The starting design is an antibody Fv whose heavy chain (HC) and light chain (LC) loops sit against a largely helical patch of a phosphopantetheine-binding protein from Amycolatopsis. All structures and outcomes here are computed, not measured.

Target: MPDHELLVATQLAETLAERGISAGTAEEIVRNYEWCHRDFALLGLGSLDWLAIAVKVEAAAGVELPEYALLEPEHRCVSGWAAALTPAVPTAFANSETRRSE

Starting design: VH: EVKLVESGGGLVKPGGSLKLSCAASGFTFSKFSMSWVRQSPEKRLEWVAEVNSDGTRTYYPDTVTGRFTISRDNAKNILYLEMSSLRSEDTAMYYCTRFGGDDPGINAIAYWGQGTLVTVSA VL: DILLTQSPASLSASVGETVTITCRASENIGTSLAWYQQKQGKSPQLLVYNANNLAEGVPSRFSGSGSDTQFSLKINTLQPEDFGTYYCQHSYSTPYTFGGGTKLEIK

Computed backbone of the complex, before any changes:
């Protein structure tokens, strides 16, 4: 699977650095659960910031982010966008399988 | 009160296999990346495996790739390291480690276990 | 792989002295560097993260500095409990390598 968390974290890290907000590199961000689940608004970003990140992320992934990912605080984070970029695997068996690391 | 307790070390012959365990307590295990770091008899430290918080991604240096497998059981709060094709240069103290502190932005190993000794000798 | 070169490999100093240990990275790692202290017979413990932030409970006589490729750990007014080995480690990209260590002996 593509590493969508790293993709989102890369764009996030660049924007945070431009704003002078210390959070580390994209690799450091993806190693930190709290960063990956933190609402972008709580990281010191405004809506124009994460909308700009969304454009870059969508272009790199070739997938559009759904509206809920852009608007809902619980999805407006690195992990939320990474999940939204990954095609759904709907089944009654999803709990038992085969999400493999890349 | 964070506790990381390693077990499973011992003496093994070259080419053998061994599985290490690390019991974690005092924190929400599923919210942290976990790693193994080893210390050789010459006191050199080497990061040798890491697994992300939900277990979906693993990382290794070239020295152990294909021979070591890190995994985690978030229901039991246990980190594992499966080692195969062991060599004398794998002889080391193996530490269970947690990346990150309770505060965001700590980009370092915040906690270390006490280690379990693996000796690979003919 | 990013190589971290620590110097000196060992040093001997008296209580009350100020010592400085250095760590040089083979490429630019920004501020993605940590320092650990290992006392004889114990596990390493975090001293400094993100190049210059003290971990909780670390005495203020310790300080980290540097960025990019050149980093230092300074211990002011050396105490008997500061005896041990000091390691740097980067968190910039896999593999997250350590320096070779600096053994500090108290006279």
């Amino acid at each position: 699977m593509p590493d969508h968390e790293l993709l989102v974290a890369t764009q996030l890290a660049e924007t945070l650095a431009e704003r002078g907000i210390s959070a580390g590199t994209a690799e450091e961000i993806v190693r930190n659960y709290e960063w990956c689940h933190r609402d972008f608004a709580l990281l010191g970003l405004g809506s124009l910031d994460w909308l700009a990140i969304a454009v870059k992320v969508e272009a790199a992934a070739g997938v559009e982010l759904p509206e809920y990912a852009l608007l809902e605080p619980e999805h407006r984070c690195v992990s939320g966008w990474a999940a939204a970029l990954t095609p759904a695997v709907p089944t009654a068996f999803a709990n038992s399988e085969t999400r493999r690391s890349e | 009160e964070v506790k990381l307790v390693e077990s499973g070390g011992g003496l093994v012959k070259p080419g053998g296999s061994l599985k290490l365990s690390c019991a974690a307590s005092g924190f929400t295990f599923s919210k942290f990346s976990m790693s193994w770091v080893r210390q050789s008899p010459e006191k050199r430290l080497e990061w040798v495996a890491e697994v992300n918080s939900d277990g979906t991604r693993t990382y290794y240096p070239d020295t152990v790739t294909g021979r070591f497998t890190i995994s985690r059981d978030n229901a039991k709060n246990i980190l594992y390291l499966e080692m195969s094709s062991l060599r004398s240069e794998d002889t080391a103290m193996y530490y269970c480690t947690r990346f990150g502190g309770d505060d965001p932005g700590i980009n370092a190993i915040a906690y270390w276990g006490q280690g379990t000794l693996v000796t690979v000798s003919a | 792989d990013i190589l971290l070169t620590q110097s000196p490999a060992s040093l001997s100093a008296s209580v009350g002295e100020t010592v400085t240990i250095t760590c040089r990275a083979s490429e630019n790692i920004g501020t993605s560097l940590a320092w650990y202290q290992q006392k004889q017979g114990k596990s390493p413990q975090l001293l400094v993260y993100n190049a210059n932030n003290l971990a909780e409970g670390v005495p203020s006589r310790f300080s980290g500095s540097g960025s990019d490729t050149q980093f230092s750990l300074k211990i002011n007014t050396l105490q008997p409990e500061d005896f041990g080995t000091y390691y740097c480690q980067h968190s910039y990209s896999t593999p997250y390598t350590f320096g070779g260590g600096t053994k500090l002996e108290i006279k």

Numbering is sequential along each chain, and residues without HC or LC belong to the target. R31 is central: it forms a salt bridge with HC E50, lies against HC F99 and LC Y96, and hydrogen-bonds through its backbone to HC S33. Nearby, E28 accepts hydrogen bonds from HC N107, LC S32 and LC S91. Each mutant is built on the best design so far, called the template.

What follows from HC S33->Y + HC P104->R + LC Y96->N? The serine bonds to R31, the proline rests on W35, and the tyrosine contacts E27 and R31.

Prediction: This mutant is predicted to bind better and becomes the template. HC Y33 covers V30 and R31, LC N96 hydrogen-bonds to R31, and LC Y92 and LC T94 gain hydrogen bonds. These gains may outweigh HC N107 losing its bond to E28 and HC R104 approaching the similarly positive R38, but no substitution can be credited alone.

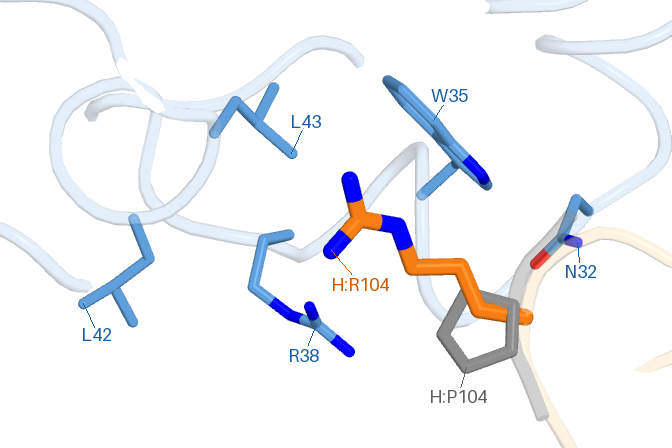
HC P104->R, old side chain gray and new orange, with target W35 and R38 in blue. The close-ups each come from a single predicted structure, whose polar contacts are dashed; the description keeps to bonds found in a majority of the models.

What about HC Y33->S + HC F99->Y, where both original rings lie against R31?

Prediction: It is predicted to bind far worse, with no reliable placement on the target. Removing one ring and adding a hydroxyl to the other may spoil the packing around R31.

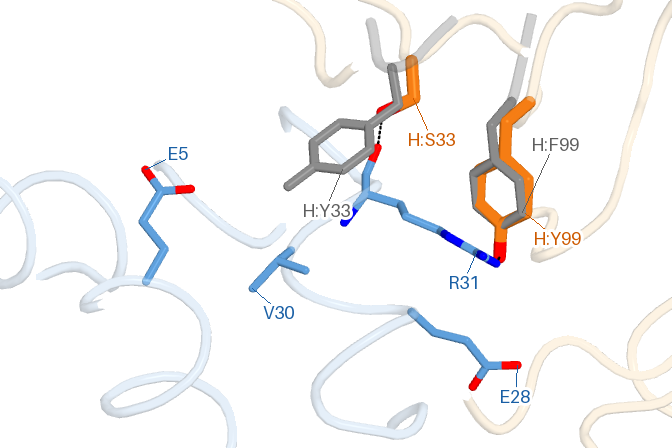
HC Y33->S + HC F99->Y beside V30 and R31.

How does HC K31->W + HC R104->D fare? The lysine leans on target Y33, and the arginine sits near R38.

Prediction: The pair is predicted to be tolerated, without gain, so the template stays. HC W31 still meets target Y33, while HC D104 forms a salt bridge with R38 and hydrogen bonds to N32 and W35. Repulsion from nearby E34 may offset these gains.

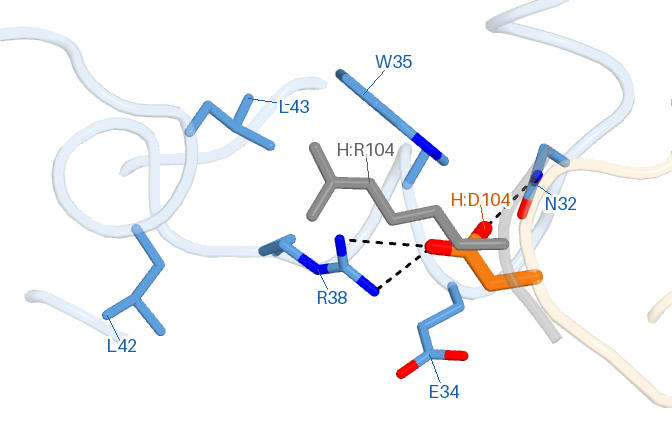
HC R104->D among N32, E34, W35 and R38.

What happens with HC K31->E + HC N107->D, at residues touching target Y33 and E28 respectively?

Prediction: The change is predicted to be severely damaging, and no dependable pose emerges. Both new carboxylates would lie near target glutamates, E34 and E28, making repulsion plausible.

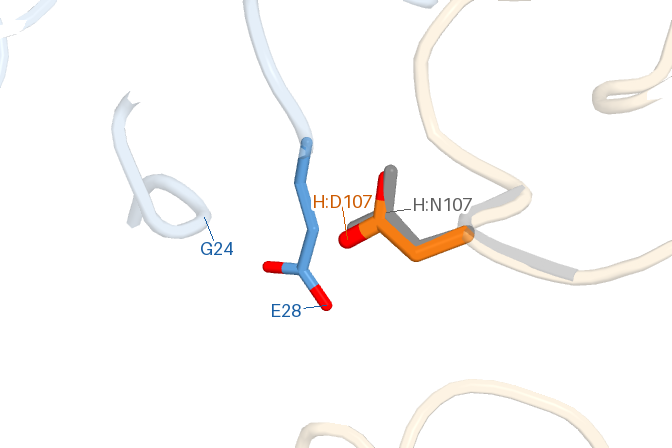
HC N107->D overlaid on the template's pose near G24 and E28.

And HC K31->E + HC R104->P + HC I106->F? The lysine contacts target Y33, the arginine neighbours R38, and the isoleucine grazes N32.

Prediction: This mutant is predicted to bind much worse. Yet HC E31 keeps its contact, HC P104 nestles against E34, W35 and R38, and HC F106 still grazes N32. The contacts do not explain the drop.

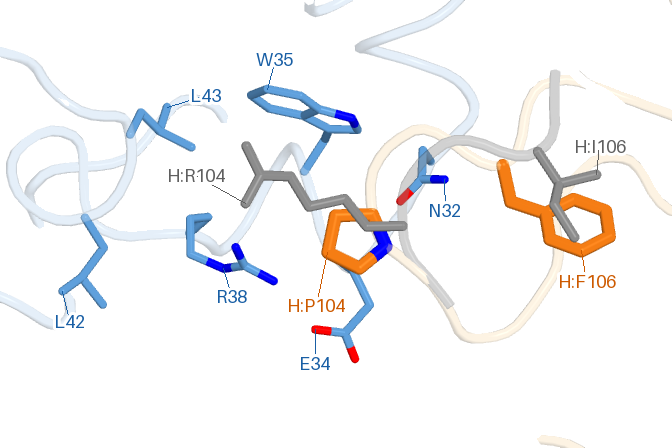
HC R104->P + HC I106->F with N32, E34, W35 and R38.

How about HC Y33->S + HC R104->P + HC I106->L, replacing the ring over V30 and R31, the charge near R38, and a faint contact with N32?

Prediction: The trio is predicted to be strongly damaging. The HC P104 backbone bonds to N32 and W35, but HC S33 no longer reaches V30, and LC T94 loses its bond to R31. Lost aromatic packing is a likely contributor.

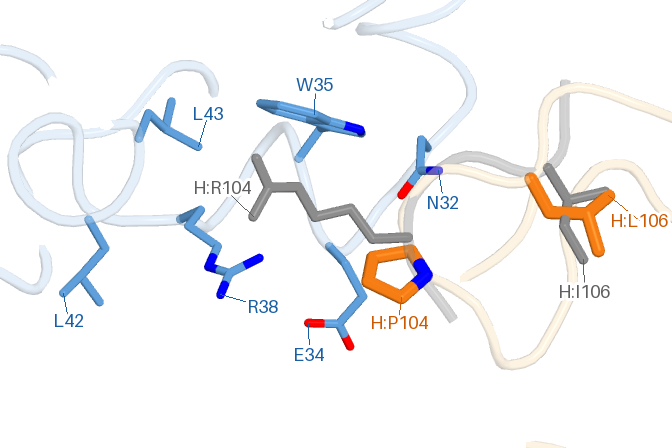
HC R104->P + HC I106->L with N32, E34 and W35.

What does HC K31->V + LC S91->R do? The lysine rests on target Y33, and the serine hydrogen-bonds to E28.

Prediction: It is predicted to bind far worse and cannot be placed with confidence. Arginine complements E28 in charge, but may be too long for a site that serine already reaches. The valine could also contribute.

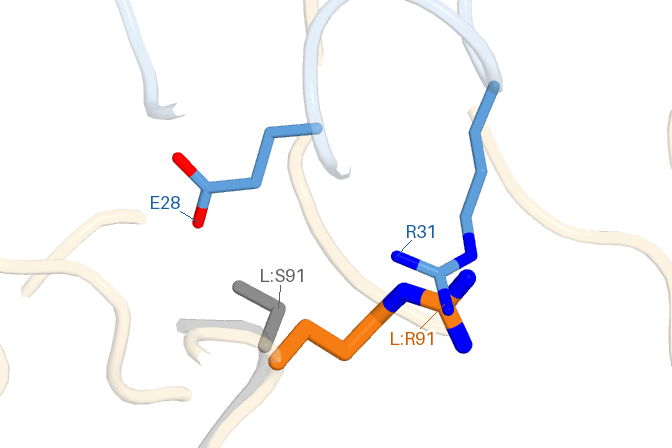
LC S91->R overlaid on the template's pose near E28 and R31.

What comes of HC K31->Y + HC Y33->D + LC S32->Y? In order, the old residues touch target Y33, cover V30 and R31, and bond to E28.

Prediction: These substitutions are predicted to be highly damaging, leaving the pose uncertain. Aspartate probably suits nonpolar V30 poorly, and tyrosine may crowd E28.

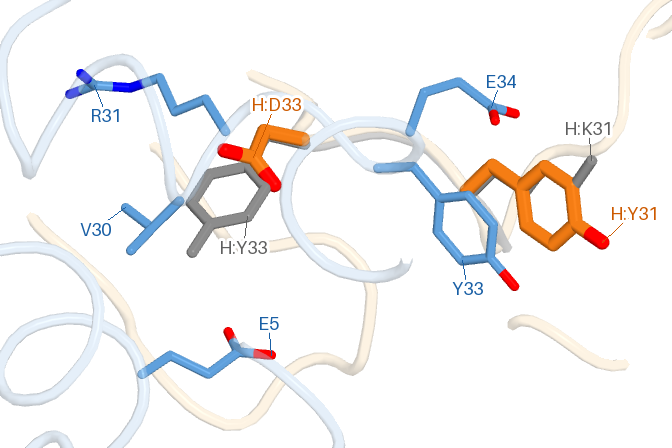
HC K31->Y + HC Y33->D overlaid on the template's pose near target V30, R31 and Y33.

What of HC Y33->P + HC F99->I + HC I106->Y, which changes two rings against R31 and a residue brushing N32?

Prediction: The mutant is predicted to bind much worse, with no clear docking arrangement. R31 presumably misses the flat aromatic faces, and proline may distort its loop.

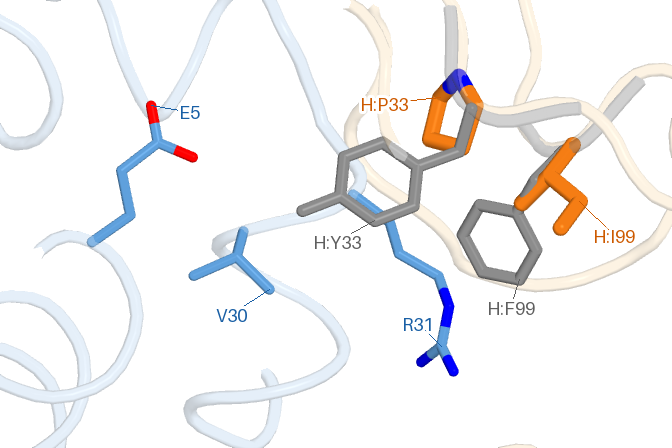
HC Y33->P + HC F99->I overlaid on the template's pose near V30 and R31.

How does HC Y33->D + HC D103->L + LC S91->Y compare? The tyrosine covers V30 and R31, the aspartate skims N32, and the serine bonds to E28.

Prediction: It is predicted to bind far worse and lacks a trustworthy pose. A charge beside V30 and extra bulk beside E28 are both possible causes.

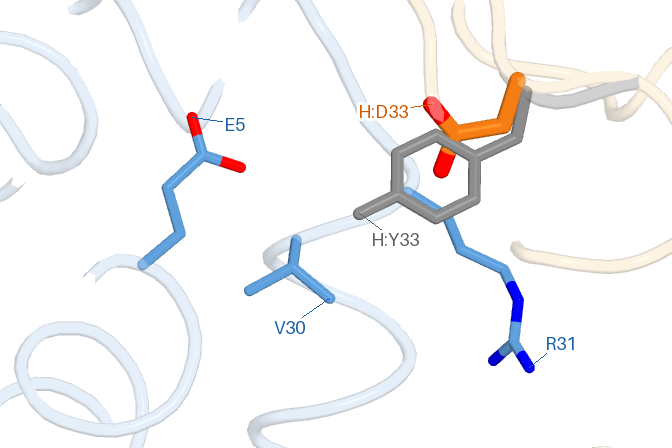
HC Y33->D overlaid on the template's pose near V30 and R31.

What happens under HC F99->P + LC S93->G, where the phenylalanine presses on R31 and the serine only brushes E27?

Prediction: The pair is predicted to be very damaging, and its contacts cannot be read reliably. Besides removing a ring, it may reshape both loops, since proline restricts a backbone and glycine loosens it.

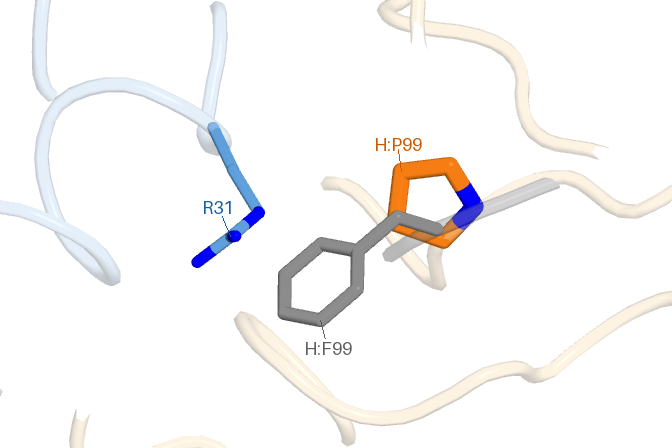
HC F99->P overlaid on the template's pose near R31.

And HC Y33->F + HC R104->Q? The tyrosine lies over V30 and R31, and the arginine is close to R38.

Prediction: This pair is predicted to be advantageous and becomes the template. HC F33 keeps the packing without a hydroxyl, and HC Q104 rests on W35 and hydrogen-bonds to it, although LC T94 loses its bond to R31. Neutral glutamine plausibly suits a site flanked by negative E34 and positive R38, but either substitution could drive the gain.

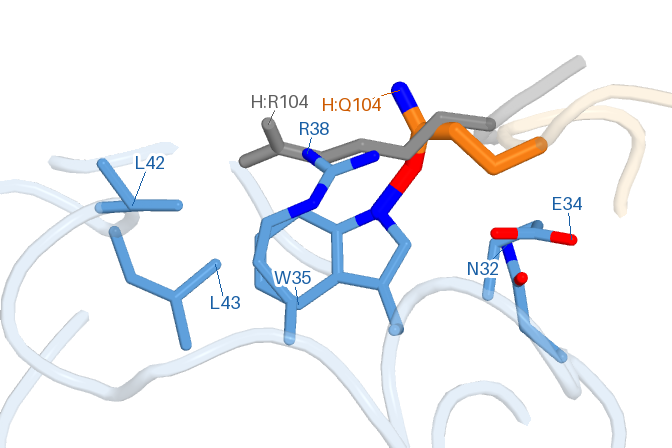
HC R104->Q among E34, W35 and R38.

What follows from HC F33->E + HC G105->Q, replacing the ring on V30 and R31 and a glycine that skims N32?

Prediction: It is predicted to bind far worse, with no settled pose. Glutamate likely sacrifices nonpolar packing, and the loop may need glycine's flexibility.

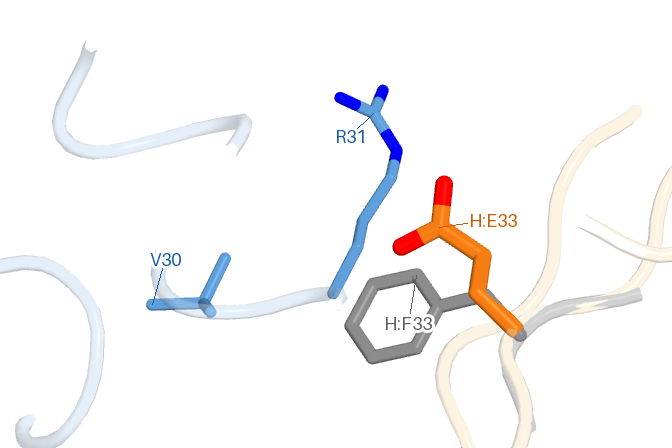
HC F33->E overlaid on the template's pose near V30 and R31.

How does HC D103->Y + LC S32->T + LC Y92->F fare? The aspartate grazes E34, the serine bonds to E28, and the tyrosine holds T25 through packing and a backbone bond.

Prediction: The combination is predicted to be severely damaging. With no reliable pose the cause is unclear, though threonine's extra methyl could disturb the bond to E28.

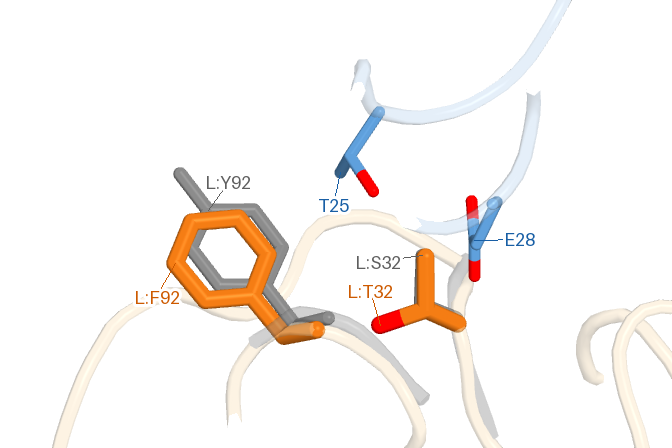
LC Y92->F + LC S32->T overlaid on the template's pose near T25 and E28.

What about HC F99->Y + LC G30->R? The phenylalanine lies against R31, and the glycine has no consistent target contact.

Prediction: This mutant is predicted to bind worse. HC Y99 still meets R31, LC R30 just reaches T25, and HC Q104 gains a backbone bond to N32. These contacts leave the decline unexplained.

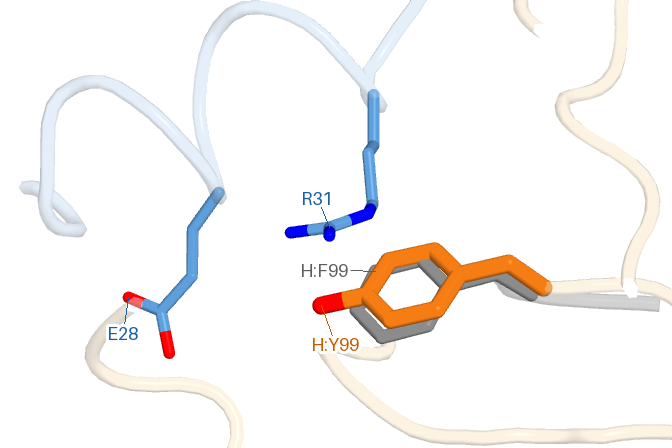
HC F99->Y beside E28 and R31.

What does HC Y59->V + HC F99->I + LC Y92->F do, given that the old residues bond to D3, press on R31 and hold T25, respectively?

Prediction: It is predicted to bind much worse. HC I99 and LC F92 retain their contacts, but HC V59 lets go of D3, and HC R57 loses its bond to the P2 backbone. A looser hold on the target's N-terminus may be partly responsible.

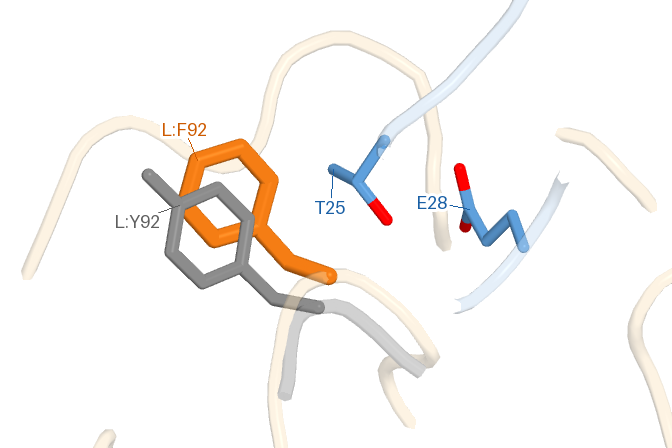
LC Y92->F beside T25 and E28.

What comes of HC Q104->P + LC N96->F, where the two amides hydrogen-bond to W35 and R31 respectively?

Prediction: The pair is predicted to be strongly damaging, with no convincing placement. Neither new side chain can form those hydrogen bonds, which may account for the loss.

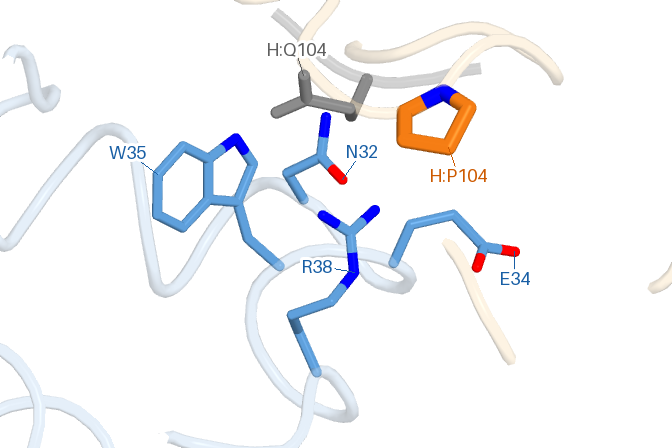
HC Q104->P among N32, E34, W35 and R38.

The best design carries HC S33->F + HC P104->Q + LC Y96->N. It is predicted to bind far better than the start, with moderate confidence in the modelled interface.

Final design: VH: EVKLVESGGGLVKPGGSLKLSCAASGFTFSKFFMSWVRQSPEKRLEWVAEVNSDGTRTYYPDTVTGRFTISRDNAKNILYLEMSSLRSEDTAMYYCTRFGGDDQGINAIAYWGQGTLVTVSA VL: DILLTQSPASLSASVGETVTITCRASENIGTSLAWYQQKQGKSPQLLVYNANNLAEGVPSRFSGSGSDTQFSLKINTLQPEDFGTYYCQHSYSTPNTFGGGTKLEIK

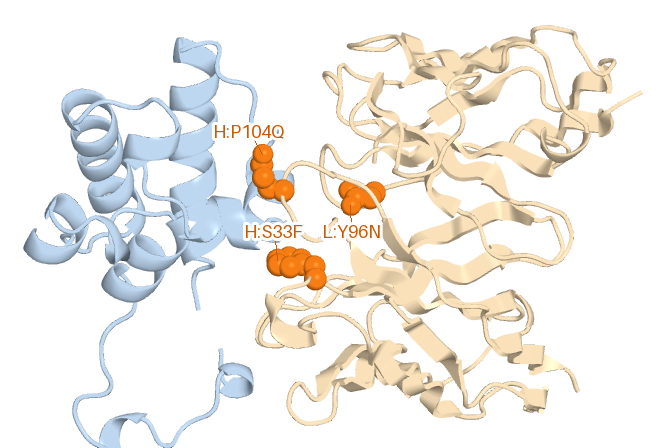
The final complex, target pale blue and binder pale orange, with side chains changed from the start as orange spheres.

The predictions favor surrounding R31 with an aromatic ring at HC 33 that also covers V30, phenylalanine at HC 99, the HC E50 salt bridge and a small amide at LC 96. They favor small hydroxyl groups at LC 32 and LC 91 for E28, and a neutral polar side chain at HC 104 for W35. At the edges, HC R57 and HC Y59 hold the N-terminus, while LC Y92 and LC T94 engage T25 and E27.

Because the substitutions came in groups, the warnings are inferences: avoid small or acidic residues at HC 33, replacements for HC F99, acids at HC 31 or HC 107, and added bulk beside E28.